# Charge and packing in an antibody Fv against a WYL domain protein

How does an antibody grip a surface where opposite charges sit side by side? The site on this WYL domain-containing protein from Alphaproteobacteria mixes several arginines with glutamate, beside a hydrophobic patch. Burying those charges costs them their water, so the binder has to offer compensation without crowding like charges together.

Target sequence: MDTIRQGCWREEAVAIGYVDKAGASTERTILPLAITYLDRNLMVLAWCRLREAFRMFEANRISKAQLAGERFRPRRAGLLRSYLAQLQARQR

Starting Fv: VH: QVQLVQSGAEVKKPGASVKVSCKASGYTFQYQLIHWVRQAPGQGLEWIGEFFPGDSISNYNEKFKSKATMTVDTSTNTAYMELSSLRSEDTAVYYCASLFEKKGEPRTVYWGQGTLVTVSS VL: DIQMTQSPSSLSASVGDRVTITCSASSSLSFLYWYQQKPGKAPKLLIYDTSNLASGVPSRFSGSGSGTDYTFTISSLQPEDIATYYCQQRLFPIITFGQGTKVEIK

The two are predicted to dock like this:
Amino acid sequence: MDTIRQGCWREEAVAIGYVDKAGASTERTILPLAITYLDRNLMVLAWCRLREAFRMFEANRISKAQLAGERFRPRRAGLLRSYLAQLQARQR
Amino acid sequence: QVQLVQSGAEVKKPGASVKVSCKASGYTFQYQLIHWVRQAPGQGLEWIGEFFPGDSISNYNEKFKSKATMTVDTSTNTAYMELSSLRSEDTAVYYCASLFEKKGEPRTVYWGQGTLVTVSS
Amino acid sequence: DIQMTQSPSSLSASVGDRVTITCSASSSLSFLYWYQQKPGKAPKLLIYDTSNLASGVPSRFSGSGSGTDYTFTISSLQPEDIATYYCQQRLFPIITFGQGTKVEIK
């Protein structure tokens, strides 16, 4: 989690290993936007480059994390705003 | 070396169907989105949809939901797009493409060479 | 659906000129991509995530913008830059292309 927090603060991409609910393991690059609690789970709100989509990742399913050395483009605040707007639209 | 190789040109009558293939090599097929894009003669680019082989989740442009069906065969690393109820307006070059990320390098898109589908009576 | 409008639809410029193309969206976007397409060829990615150069793309190409308004610039037009240029957005799950801008040399 410290690497993900650094990615948010530095606005830097993070390479992660992730195990989904079906047990499938993947590697991907994410642009971490925020860390929050949802349903008592620590969640990472991010842009997923593998899926070309905004995603929530359960922190306990992240098997490894490494700063990728690439700054966000566009910037974190704008991306987070876009994701939150997308989530609000789904609730309507 | 990443390659996307598409099936050859097709000539079809209105009302027929066509299935275009896109064979991938040089990367792990299940870990990259495959996009389908068309371009009518003298026209711009139109996105048809995307398919993720790893979980078989797809998203279609609403315009093409009743026209196109995307599938894959992971044993042959081949993506397919079937177009049904062809009309003359479906005459276009059809491309497959994948936005690829290589460790330590800038991103790029690999495109198939395109498949011309001609619909005429 | 997101409407994407490129401006201008076509332009002519001299070798060495600075060329600017704009792309406007009907809704705020997260990411914008720029493609180059030469006749008879598949498109080529030039700019991803608004401002990042794709692999092998010369530094004379650049992109910027946010929200609904985005700009693509060729700092010094070269003869090999004759092509049609497309912006492309992704507001998940949908991808939309602009109508294209044809660039010619005087």

HC and LC denote the binder's heavy and light chains, each numbered sequentially, and residues without either label belong to the target. All structures and outcomes here are computed predictions, not measurements.

In the starting model, HC Asp55 pairs with Arg51, LC Asp49 pairs with Arg49, and both chains surround Glu52. LC Phe31 rests on the hydrophobic patch around Trp47. Each variant is built on the best design so far and compared with it.

## 1. HC G54E

This CDR-H2 swap leaves predicted binding essentially unchanged. HC Gly54 has no consistent contact, whereas glutamate forms salt bridges with Arg28, Arg51 and Arg55. It also comes close to Asp20, and that repulsion, together with the cost of desolvation, may cancel the benefit. The starting design stays.

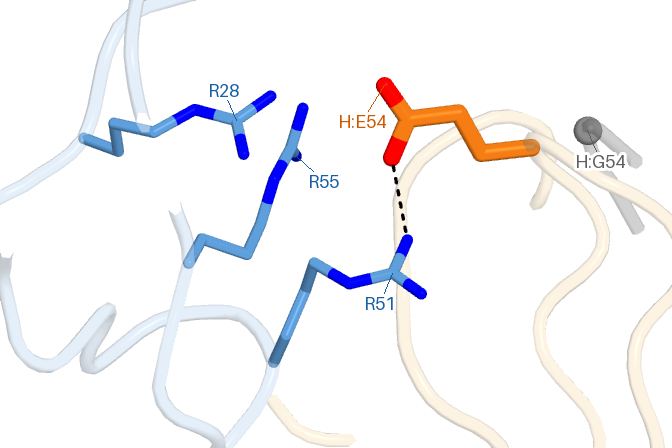
HC G54E near Arg28, Arg51 and Arg55, with the old binder laid onto the new pose, the old side chain gray, the new one orange and target residues blue. The close-ups each come from a single predicted structure, whose polar contacts are dashed; a bond that most other predictions lack is treated as absent in the text.

## 2. HC G54E with LC D49E

Together these swaps give a predicted gain. HC Glu54 reaches the same arginines as before. In CDR-L2, the longer LC Glu49 keeps the salt bridge to Arg49, packs against it and adds a hydrogen bond to Trp47, although it approaches Glu70.

Since G54E alone is neutral, the extra reach of LC Glu49 probably makes the difference, but it may depend on its partner swap. Both are carried forward.

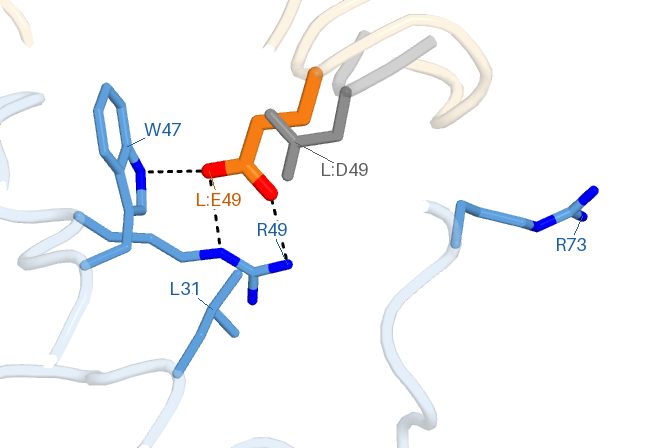
LC D49E with Leu31, Trp47, Arg49 and Arg73.

## 3. HC K103P

Proline at this CDR-H3 position brings another predicted gain. The lysine packs on Ala15 and hydrogen-bonds to Gln66. Proline gives up that bond but lies against Ala15, Glu27 and Arg28, while HC Glu101 picks up contact with Leu50. A compact ring seems to suit these strands, and it may also stiffen the loop. The swap is kept.

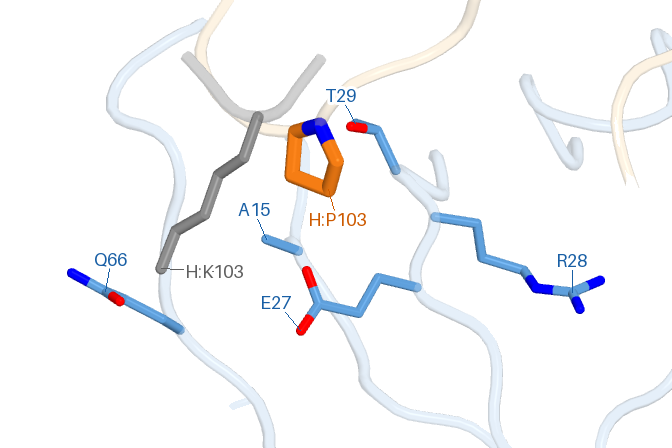
HC K103P with Ala15, Glu27, Arg28, Thr29 and Gln66.

## 4. HC R107L

The result is a large predicted loss. HC Arg107, in CDR-H3, hydrogen-bonds to the backbone of Arg49 and forms a salt bridge with Glu52. Leucine's side chain can do neither, which is the likely cause, though the variant cannot be placed reliably enough to read its contacts. Arginine stays.

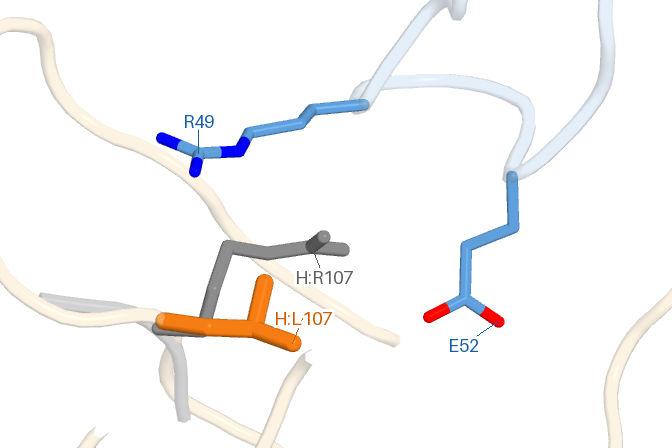
HC R107L near Arg49 and Glu52, with the variant laid onto the earlier design's pose.

## 5. LC F92M

Methionine in CDR-L3 yields a predicted gain. Both old and new side chains pack on Ala53, and elsewhere HC Glu101 stops packing on Thr29, so the contacts do not explain the result. A flexible chain may simply fit more easily than a rigid ring. This variant becomes the best design so far.

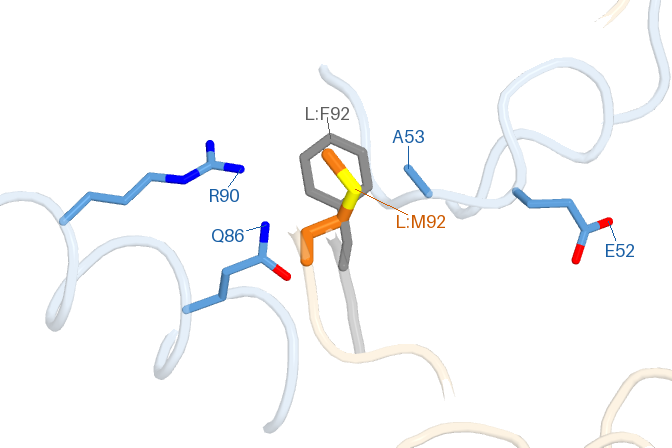
LC F92M with the target's Glu52, Ala53, Gln86 and Arg90.

## 6. HC F52W

Enlarging this CDR-H2 ring produces a predicted loss. Phenylalanine packs on Arg51, and tryptophan touches Leu50 as well. However, HC Glu54 loses its bridges to Arg28 and Arg55 and nears Asp20, while HC Leu33 comes off Glu52. The added bulk appears to disturb its neighbours, and the swap is dropped.

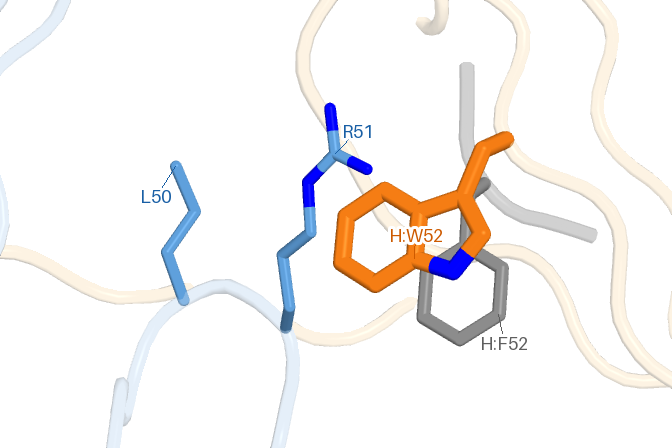
HC F52W with Leu50 and Arg51.

## 7. HC F52D

Aspartate at the same position also gives a predicted loss. It retains contact with Arg51 and adds a salt bridge, but HC Asp55 loses its own bridge to that arginine and HC Glu54 loses Arg55. The new acid seems to compete in an already acidic loop. Phenylalanine, which supports Arg51 without adding charge, remains.

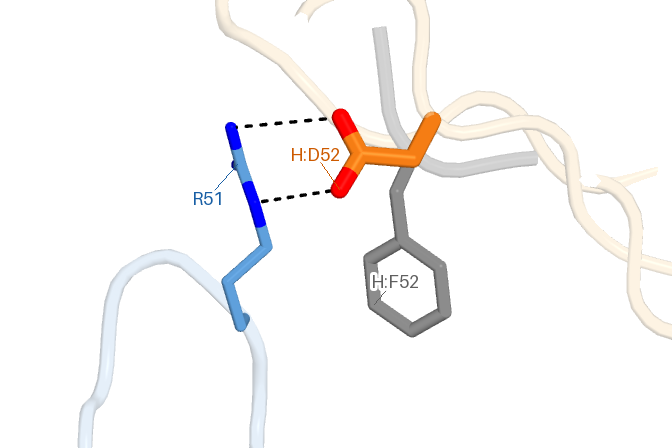
HC F52D with Arg51.

## 8. HC R107L with LC Met92 in place

Repeated on the updated design, this swap again causes a large predicted loss. Here HC Arg107 packs on Arg49, despite their like charges, and bridges to Glu52. The leucine variant once more has no trustworthy pose, suggesting that the arginine's reach and charge outweigh any repulsion. It is not kept.

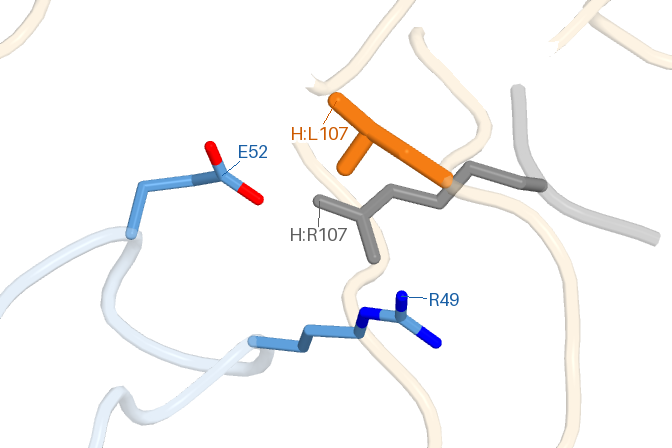
HC R107L beside Arg49 and Glu52, shown by laying the variant onto the earlier design's pose.

## 9. HC E54G with LC R90K

A predicted loss follows from this pair. Returning to glycine removes the bridges to Arg28, Arg51 and Arg55. In CDR-L3, LC Arg90 hydrogen-bonds to the backbones of both Arg51 and Glu52, whereas lysine holds only the latter and adds a salt bridge to Glu52. Meanwhile, HC Arg107 and LC Tyr33 lose their polar links to Glu52. Either swap could be responsible, and neither is carried forward.

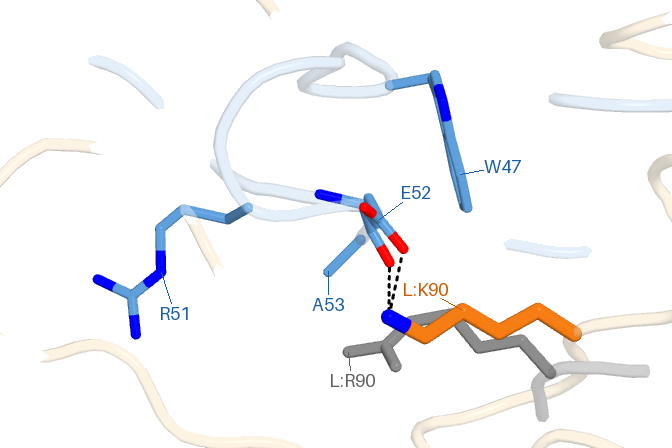
LC R90K with Trp47, Arg51, Glu52 and Ala53.

## 10. HC Q30K with HC F52D

This combination gives a large predicted loss. HC Asp52 bridges to Arg51 without the packing that phenylalanine provides, HC Glu54 loses Arg28, and LC Tyr33 loses its hydrogen bond to Glu52.

The setback exceeds that of F52D alone, which implicates the CDR-H1 lysine in this setting. Neither glutamine nor lysine contacts the target consistently there, so any effect is presumably indirect. Both swaps are discarded.

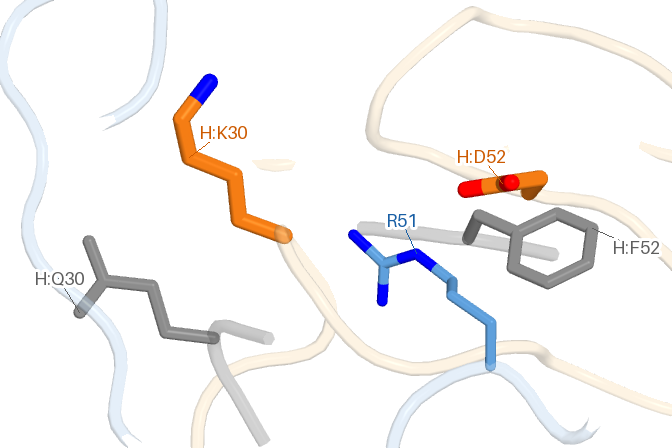
HC F52D and HC Q30K with Arg51.

## 11. LC E49V

Valine here leads to a large predicted loss. The glutamate hydrogen-bonds to Trp47 and pairs with Arg49, while valine only packs on Arg73. HC Glu54 also loses Arg28 and Arg55. Relieving the repulsion between LC Glu49 and Glu52 apparently cannot repay the missing polar bonds, so glutamate stays.

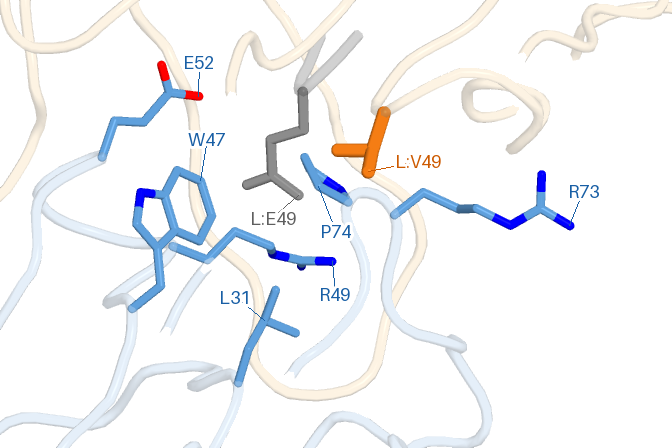
LC E49V with Leu31, Trp47, Arg49, Glu52, Arg73 and Pro74.

## 12. LC F31N

The predicted loss from this CDR-L1 swap is large. Phenylalanine packs on Leu31, Trp47 and Leu79. Asparagine trades all of that for a hydrogen bond to Arg75, and LC Ser30 slips off Phe54. A small polar group probably leaves the hydrophobic patch poorly covered. The ring is retained.

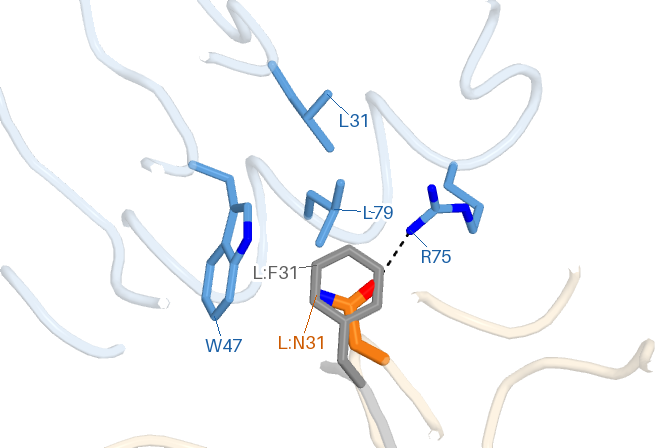
LC F31N with Leu31, Trp47, Arg75 and Leu79.

## 13. HC L99G

Removing this CDR-H3 side chain results in a predicted loss. Leucine packs on Glu52, and glycine makes no lasting contact. The LC Tyr33 hydrogen bond to Glu52 also disappears, as does the packing of HC Arg107 on Arg49. Leucine may help organize the groups around Glu52, and it stays.

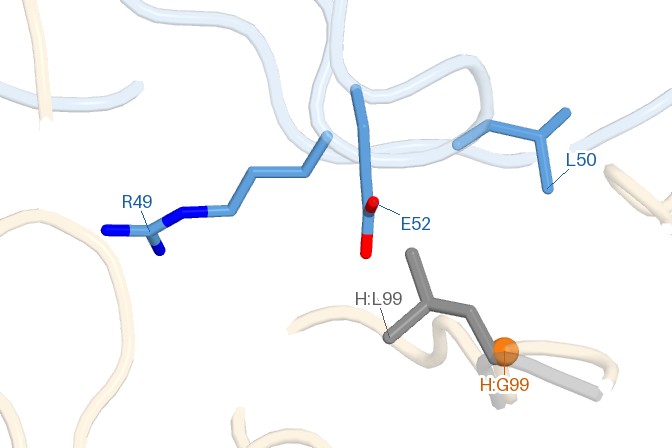
HC L99G with Arg49, Leu50 and Glu52.

## 14. HC D55N

Though nearly identical in shape, asparagine at this CDR-H2 position brings a large predicted loss. The aspartate forms a salt bridge with Arg51 that a neutral amide cannot reproduce. The variant's placement is too uncertain to show new contacts, but the similar shapes point to charge as the cause. The swap is rejected.

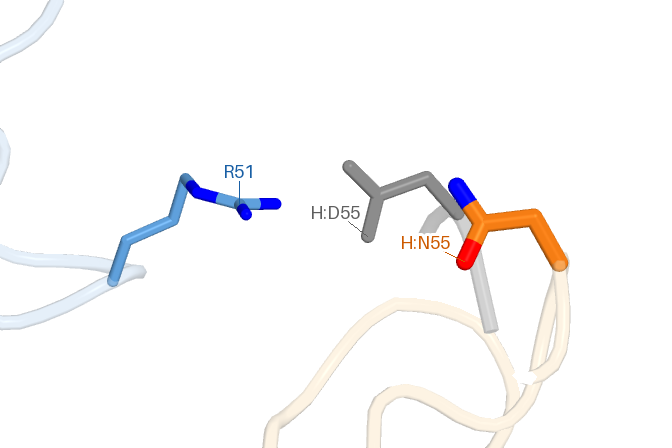
HC D55N near Arg51, with the variant laid onto the earlier design's pose.

## 15. HC L99K

Lysine in place of leucine gives a predicted loss. It keeps the packing on Glu52 and adds a salt bridge, but the LC Tyr33 hydrogen bond is again lost. With HC Arg107 and LC Arg90 already nearby, another cation may not repay its desolvation. Leucine is kept, having outperformed both glycine and lysine.

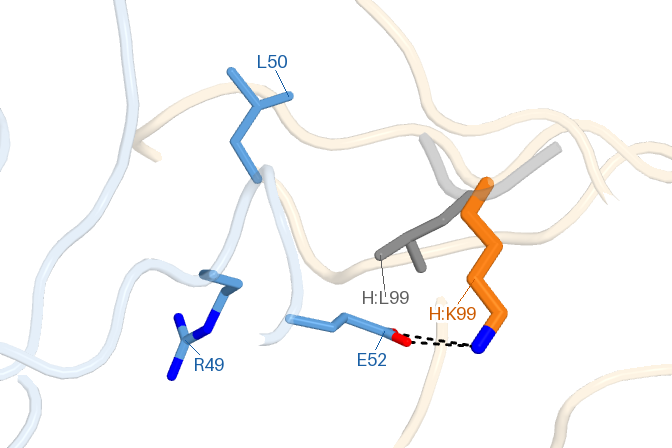
HC L99K with Arg49, Leu50 and Glu52.

## What this target wants

The best design overall comes from variant 5. It carries HC G54E, HC K103P, LC D49E and LC F92M, and shows a large predicted gain over the start, with a confidently modelled interface.

Final Fv: VH: QVQLVQSGAEVKKPGASVKVSCKASGYTFQYQLIHWVRQAPGQGLEWIGEFFPEDSISNYNEKFKSKATMTVDTSTNTAYMELSSLRSEDTAVYYCASLFEKPGEPRTVYWGQGTLVTVSS VL: DIQMTQSPSSLSASVGDRVTITCSASSSLSFLYWYQQKPGKAPKLLIYETSNLASGVPSRFSGSGSGTDYTFTISSLQPEDIATYYCQQRLMPIITFGQGTKVEIK

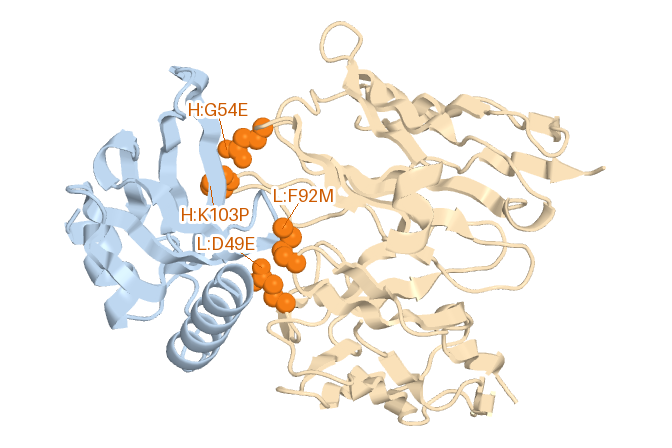
The final complex, with the target pale blue, the binder pale orange and side chains that differ from the start as orange spheres.

The predictions favor well-placed charges around the target's Arg49 to Glu52 segment: aspartate at HC 55 for Arg51, glutamate at LC 49 for Arg49 and Trp47, and arginine at HC 107 for Glu52. HC Glu54 and LC Arg90 belong to this network, although the evidence for each individually is weaker.

For packing, they favor phenylalanine at LC 31 over the hydrophobic patch, phenylalanine at HC 52 against Arg51, and leucine at HC 99 against Glu52. Proline suits the strands at HC 103, and methionine suits Ala53 at LC 92.

They argue against neutralizing HC 55, HC 107 or LC 49, making LC 31 small and polar, enlarging HC 52 or emptying HC 99. Extra salt bridges to Arg51 or Glu52 at the expense of packing residues are also disfavored, probably because those target residues already have partners.